The target is a TF-B3 domain-containing protein from Saliceae, and the sequence used here may be just one domain of it. The binding site is built mostly from strands, with a helical stretch and some loop residues alongside, and it mixes hydrophobic and charged side chains.

Target sequence: MYRRPIFTKILSRTDVKHRMTIPMESFNVFQIPQGKHSKRFVFIDMIDTGRPWSFRCSTRKKDVYPKPVFSSGWIKYVRRKGLREGDQVSFFFVEKDGEEGLRFGVQAQKKLRLLGKDCWTTPF

Starting binder, a nanobody (VHH): QLQLVESGGGLVQAGGSMRLSCAASRNYEYNEMGWHRQAPGKQRELVAKILFERDKYADSVKGRFTISRDNTKNTVYLQMNSLKVEDTAVYYCAASGAAELRTYWGQGTQVTVSS

Predicted structure:
């Protein structure tokens, strides 16, 4: 299975409570049709590959600049994975052998303290 | 609406070279782009495709054709060398990606290889 990182983010309080802000440099990956303000995208779970996740990507303008977020569906993922502020999420392009088409993927890692340092669990 | 426009086709002698271009109406950097062809009376077949730094080719064109992309121009190229009469077909540009639920096609460009 081929995979290519899109972005990795350490989750803020807002990201786990309300909606996740997408890094602006990654927004081009989530192509919302012209004239629309949001679109729902499907992500395969990188660990539980039989489980799809659906997140709505929305643009929210503050003055002139867009502010892209994952809104609808995102908090369900947070709750299912038990994510908290400081945990980490990673998004990927995924291509399975023998399957047609490129897909999105998502995985999470929990923050750990080990010997006074912050570390990450293996993905789940 | 996503639009793909092919150009560069025409008549060429066997053994010659030709380069096809496919201009996309928007940035396709994060899409799988490809070339397909359809000869008269045959089904459309994959010729080459590119996703990021990875490319794949049909066995019949390996070593002769090269796919490439210029993301600053939203353009995908097919360099065709050592052309054979059997390469005669309409060549179609195609785009797909994780954000799209379907493949988008150009209108095609004719390539005719004469002996």

Residues are numbered sequentially along each chain, not by an antibody scheme. Every structure and every effect on binding described here comes from computation, and none from an experiment. Each variant makes one change to the baseline, the best binder so far, and the change is carried forward only where stated.

Is p.Tyr30Phe, in CDR1, predicted to make this binder stickier to the target?

Result: No, it is predicted to be far less sticky. Binder Tyr30 rests against target Asn28, Val29 and Phe93, whereas the phenylalanine variant cannot be placed reliably on the target. Only the hydroxyl is removed, so it appears to matter, although no hydrogen bond is seen that would explain why.

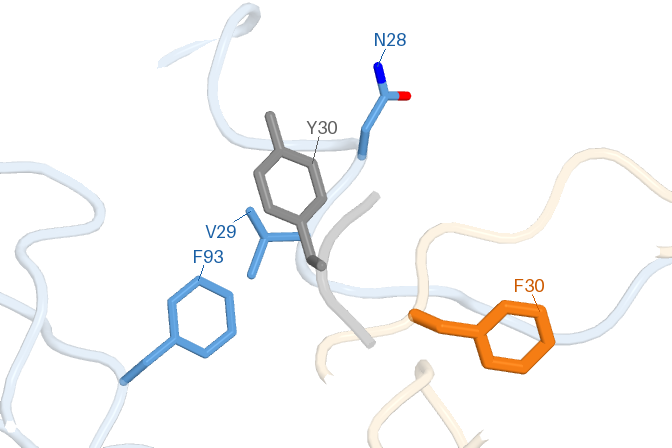
The p.Tyr30Phe variant laid onto the baseline pose, with the old side chain gray, the new one orange, and target Asn28, Val29 and Phe93 blue. In every panel, a dashed line is a polar contact in that particular model; the text counts only contacts that most of the models share.

Is the CDR1 change p.Asn27Arg predicted to strengthen or weaken binding?

Result: Neither; predicted binding stays about the same. Binder Asn27 makes a backbone hydrogen bond to target Gln31, while arginine only grazes target Asn28 and Gln31. That bond seems to contribute little.

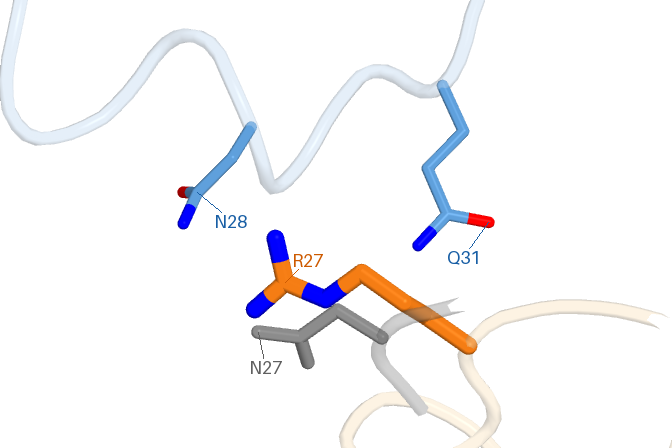
The p.Asn27Arg change beside target Asn28 and Gln31.

If p.Ala98His goes into CDR3, is the modelled complex more or less stable?

Result: Much less stable in the model. Binder Ala98 nestles among target Phe93, Leu102, Arg103 and Phe104, and with histidine no convincing binding arrangement emerges. A space that suits a methyl group probably cannot take a larger, polar ring.

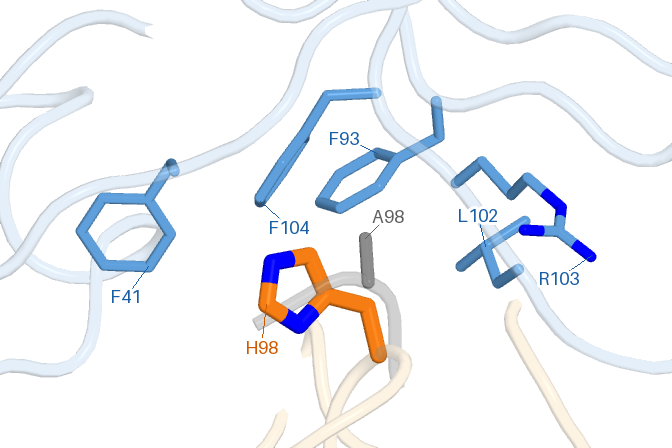
The p.Ala98His change with target Phe41, Phe93, Leu102, Arg103 and Phe104.

With p.Arg54Asn in CDR2, is the binder expected to hold onto the target as well as before?

Result: No, its predicted hold is far weaker. Binder Arg54 lies against target Tyr2 and forms a salt bridge with target Glu95. Asparagine is short and neutral, so it presumably lacks both the reach and the charge, and the variant's position on the target becomes uncertain.

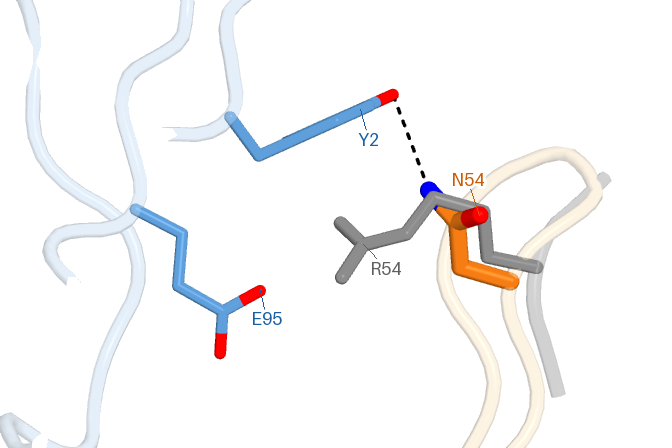
The p.Arg54Asn change near target Tyr2 and Glu95.

Is p.Leu51Tyr, in CDR2, likely to be harmful to binding?

Result: No, it is predicted to be neutral. Binder Leu51 touches target Leu102. Tyrosine keeps that contact, adds target Tyr2 and Glu95, and hydrogen-bonds to the latter. Binder Lys49 also gains salt bridges to target Glu95 and Glu100, and binder Glu53 a hydrogen bond to target Tyr2. However, binder Ala99 loses its backbone hydrogen bond to target Lys39 and its contact with target Phe41, so gains and losses may cancel.

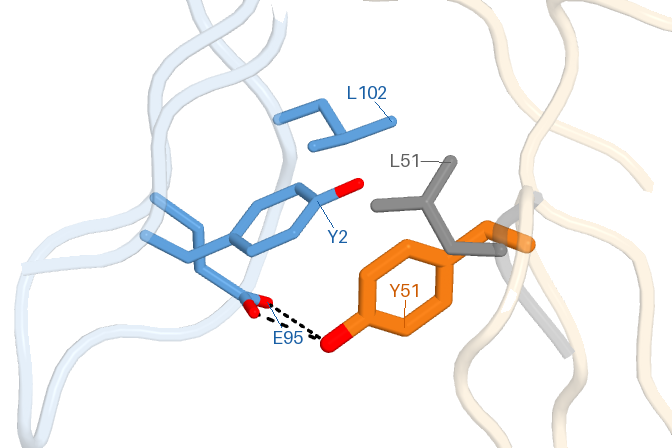
The p.Leu51Tyr change among target Tyr2, Glu95 and Leu102.

Does p.Asn31Ala, in CDR1, leave predicted binding unchanged?

Result: No, predicted binding goes down. Binder Asn31 only brushes target Gln31, yet the alanine variant has no dependable docked structure. So faint a contact does not explain the loss; the asparagine may help shape its loop.

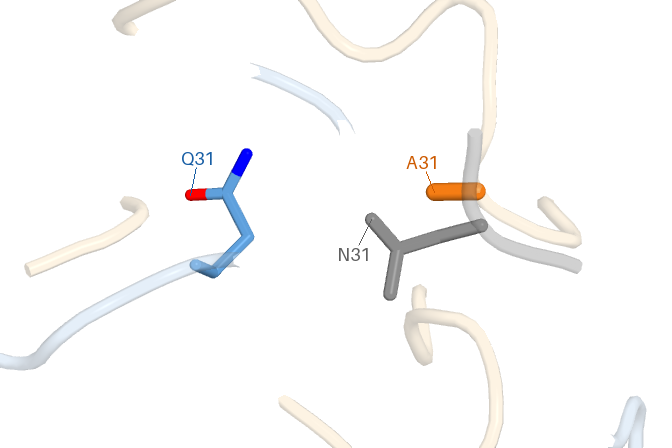
The p.Asn31Ala change beside target Gln31.

Is p.Tyr30Lys, in CDR1, expected to make the binder stickier?

Result: No, it is computed to be much less sticky. The tyrosine's fit against target Asn28, Val29 and Phe93 gives way to an ill-defined complex. A flexible, charged chain is probably a poor substitute for a hydroxyl-bearing ring on this partly hydrophobic patch.

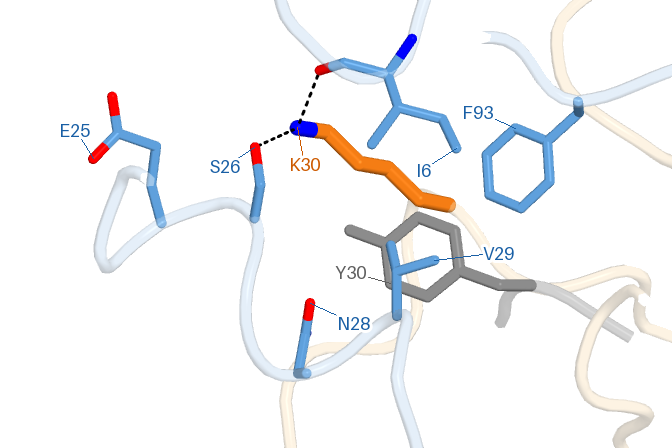
The p.Tyr30Lys change with target Ile6, Glu25, Ser26, Asn28, Val29 and Phe93.

Is p.Phe52Tyr, in CDR2, predicted to strengthen or weaken binding?

Result: It is predicted to weaken it greatly. Binder Phe52 sits against target Arg4 and Phe93, and with tyrosine the model settles on no clear placement. The added hydroxyl may be crowded, or buried without a partner, in a spot fitted to the plain ring.

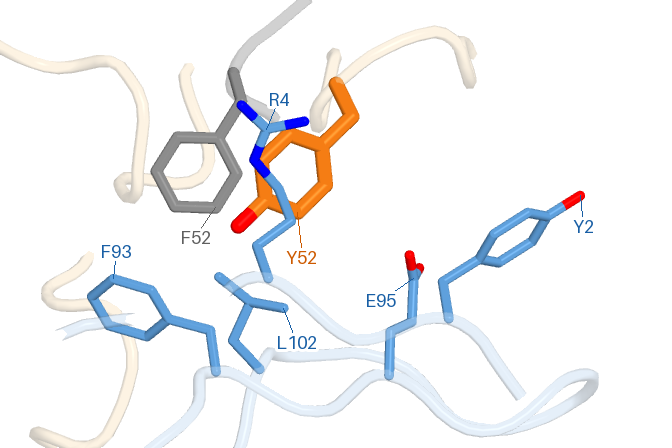
The p.Phe52Tyr change with target Tyr2, Arg4, Phe93, Glu95 and Leu102.

If p.Ala99Trp goes into CDR3, is the predicted complex more or less stable?

Result: Far less stable, by prediction. Binder Ala99 contacts target Phe41 and Phe104 and makes a backbone hydrogen bond to target Lys39. The tryptophan variant yields no trustworthy complex. Aromatic neighbours can welcome a ring, but the loop probably lies too close to them to leave room.

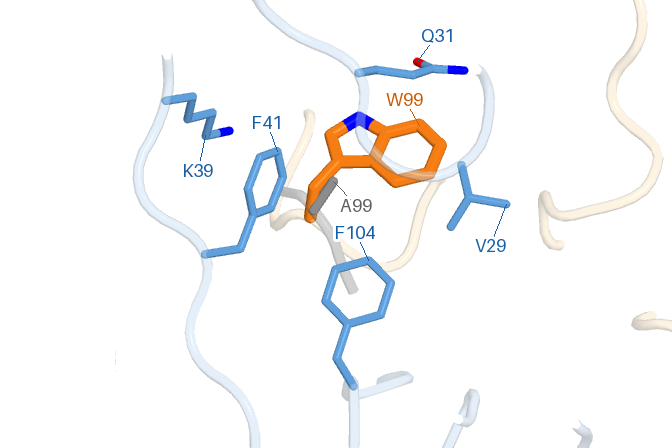
The p.Ala99Trp change with target Val29, Gln31, Lys39, Phe41 and Phe104.

With p.Glu32Leu in CDR1, is the binder expected to hold on as well as before?

Result: Yes, and its predicted hold is far better. Binder Glu32 puts a negative charge near target Glu95, whereas leucine packs against that residue. Binder Lys49 gains a salt bridge to the same glutamate, binder Leu51 reaches target Tyr2, and binder Leu101 meets target Val42. Replacing charge repulsion with nonpolar contact is the likely cause. This variant becomes the baseline.

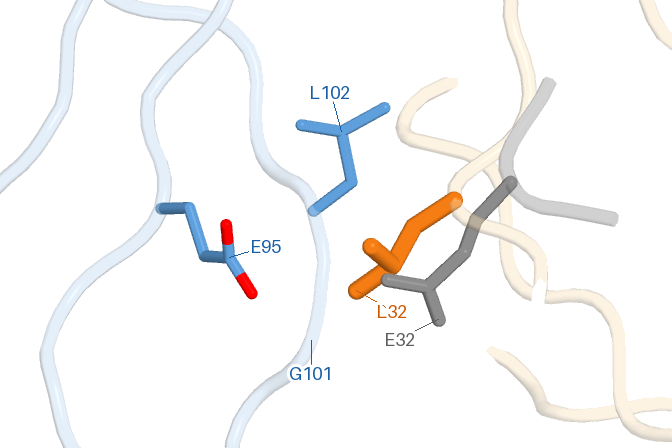
The p.Glu32Leu change near target Glu95, Gly101 and Leu102.

Is p.Tyr28Ile, in CDR1, likely to harm binding?

Result: No, it is predicted to be beneficial. Neither side chain makes lasting contact with the target, so the contacts offer no explanation, though an effect on loop shape is possible. The change joins p.Glu32Leu in the baseline.

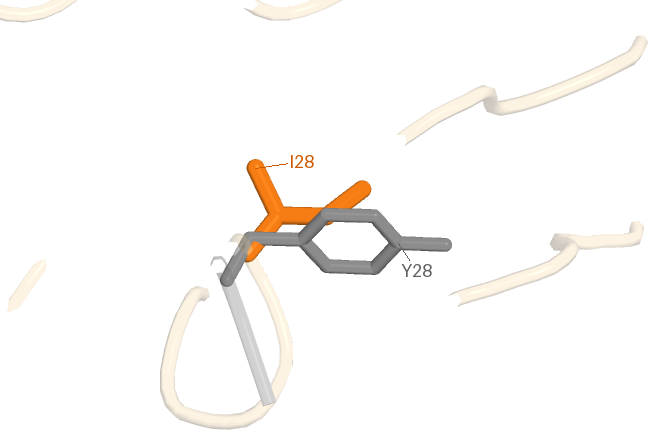
The p.Tyr28Ile change, with no target residue near enough to be drawn.

Does p.Leu32His, in CDR1, leave computed binding unchanged?

Result: No, computed binding drops sharply. In this baseline, binder Leu32 lies against target Glu95 and Gly101, while histidine leaves the docking unresolved. Avoiding a negative charge is apparently not enough, and an aliphatic side chain seems to fit better than a polar ring.

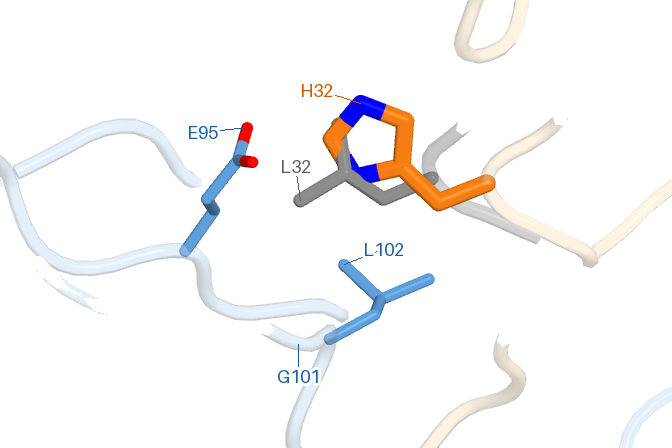
The p.Leu32His change near target Glu95, Gly101 and Leu102.

Does p.Phe52Val, in CDR2, make the modelled binder stickier?

Result: No, far less sticky in the model, which cannot position the variant with confidence. Valine is hydrophobic but probably too short to span target Arg4 and Phe93 as phenylalanine does. Together with the tyrosine variant, this suggests a requirement for a precise shape.

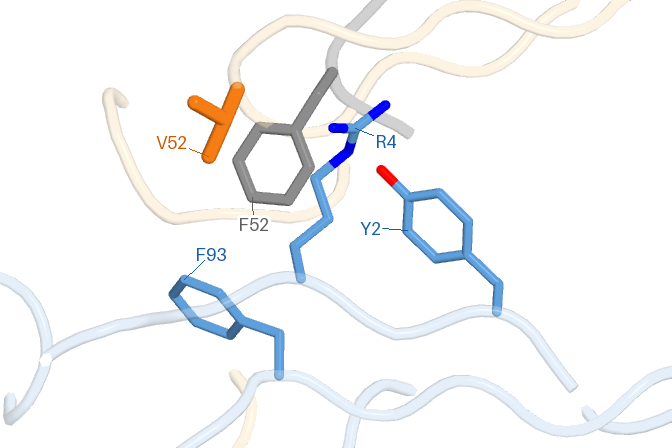
The p.Phe52Val change beside target Tyr2, Arg4 and Phe93.

Is the CDR3 change p.Leu101Ile predicted to strengthen or weaken binding?

Result: Neither; predicted binding is about the same. Binder Leu101 touches target Val42 and Arg103, and isoleucine retains only the arginine contact. The valine contact thus appears dispensable, but without a gain the baseline keeps leucine.

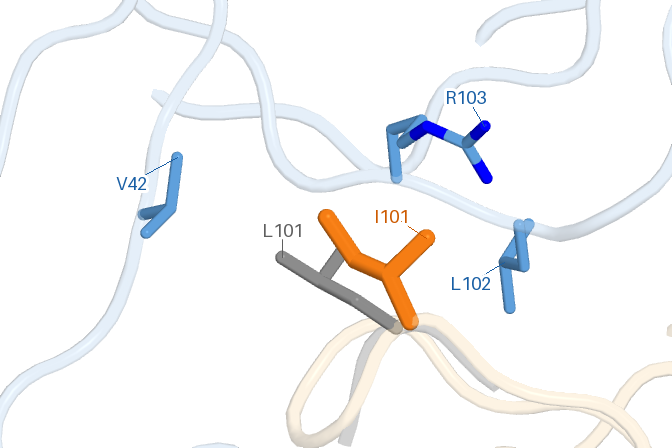
The p.Leu101Ile change with target Val42, Leu102 and Arg103.

If p.Leu51Gln goes into CDR2, is the computed complex more or less stable?

Result: It is computed to be much less stable. Binder Leu51 lies against target Tyr2 and Leu102. Glutamine keeps only the latter, hydrogen-bonding to its backbone, and the binder shifts. Binder Leu32 and Lys49 trade target Glu95 for Glu100, while target Leu102 gains contact with binder Phe52 and loses binder Ala98. Since tyrosine is tolerated in the starting design, a sizeable nonpolar surface here may keep the interface aligned.

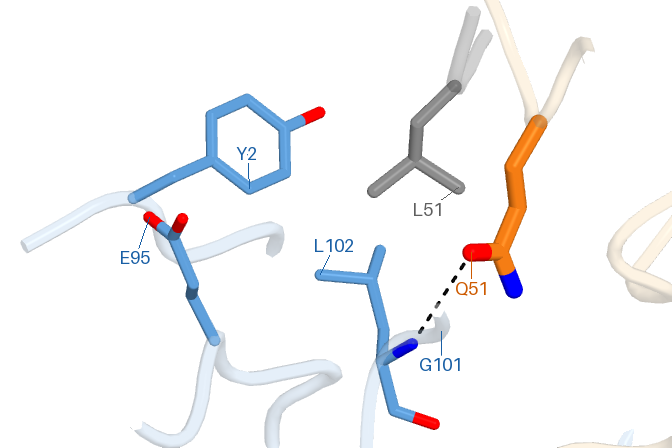
The p.Leu51Gln change among target Tyr2, Glu95, Gly101 and Leu102.

With p.Tyr30Gly in CDR1, is the binder predicted to hold on as well as before?

Result: No, it is predicted to hold on far less well. Tyrosine's packing against target Asn28, Val29 and Phe93 dwindles to glancing contact with target Phe93 and Leu102, and binder Leu101 parts from target Val42. Glycine presumably leaves the patch uncovered and may loosen the loop.

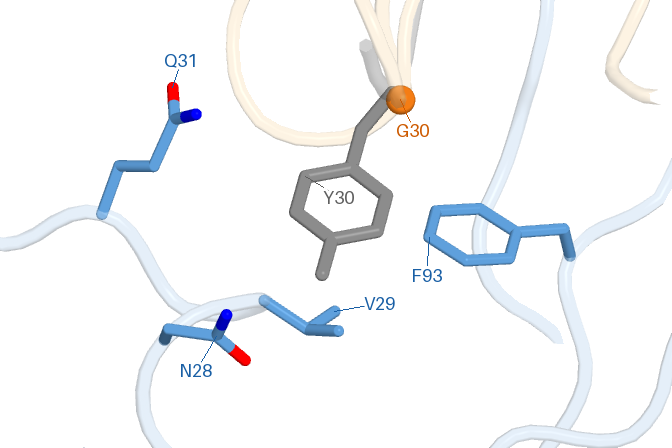
The p.Tyr30Gly change with target Asn28, Val29, Gln31 and Phe93.

Is p.Gly97Val, in CDR3, likely to be harmful to binding?

Result: No, it is expected to help. Both residues only skim target Leu102, but binder Ala99 regains a contact with target Phe104 seen in the starting design. Valine restricts the backbone more than glycine does and may steady the neighbouring alanines. The change enters the baseline.

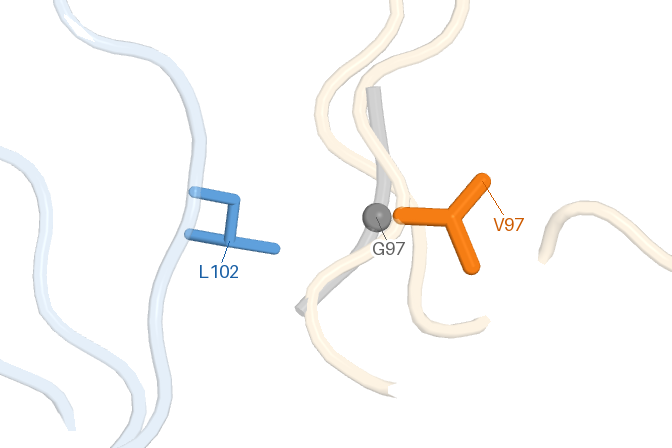
The p.Gly97Val change beside target Leu102.

Does p.Lys49Asn, in CDR2, leave predicted binding unchanged?

Result: Yes, the prediction is essentially unchanged. Binder Lys49 both rests against target Glu95 and forms a salt bridge with it. Asparagine offers a hydrogen bond instead, and binder Lys56 takes up a salt bridge to that glutamate, which may compensate. The baseline keeps lysine.

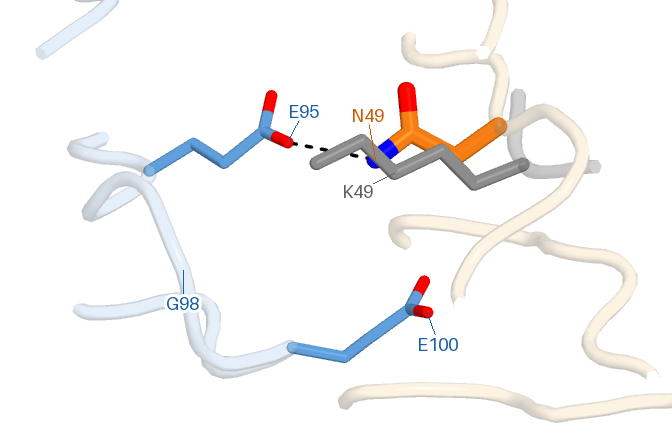
The p.Lys49Asn change near target Glu95, Gly98 and Glu100.

The best design overall carries p.Tyr28Ile, p.Glu32Leu and p.Gly97Val. It is predicted to bind far better than the start, and its interface is modelled with confidence.

Final sequence: QLQLVESGGGLVQAGGSMRLSCAASRNIEYNLMGWHRQAPGKQRELVAKILFERDKYADSVKGRFTISRDNTKNTVYLQMNSLKVEDTAVYYCAASVAAELRTYWGQGTQVTVSS

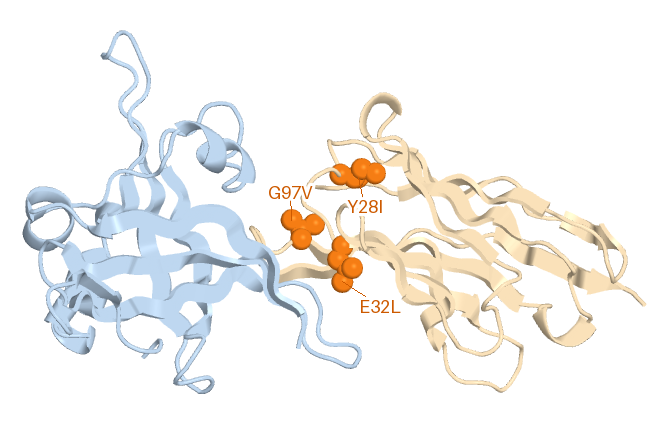
The whole final complex, with the target pale blue, the binder pale orange and the side chains that differ from the start as orange spheres.

For this target, the predictions favor a binder that covers the hydrophobic surface around target Phe93, Leu102 and Phe104 with closely fitted side chains. On the binder, that means tyrosine at 30, phenylalanine at 52, small alanines at 98 and 99, and leucine or perhaps tyrosine at 51. Around target Glu95, they favor binder Leu32 and the positive charge of binder Arg54. Binder Ile28 and Val97 help too, apparently indirectly, while binder positions 27, 49 and 101 each tolerate the one alternative tried. Binder Glu53 pairs with target Arg4 and binder Ser96 hydrogen-bonds to the backbone of target Leu102, though no variant tests either.

The predictions disfavor glutamate or histidine at binder position 32, bulky rings at 98 or 99, glutamine at 51, asparagine at 54 and alanine at 31. They also argue for leaving binder Tyr30 and Phe52 intact, since even one hydroxyl removed or added there carries a large predicted cost.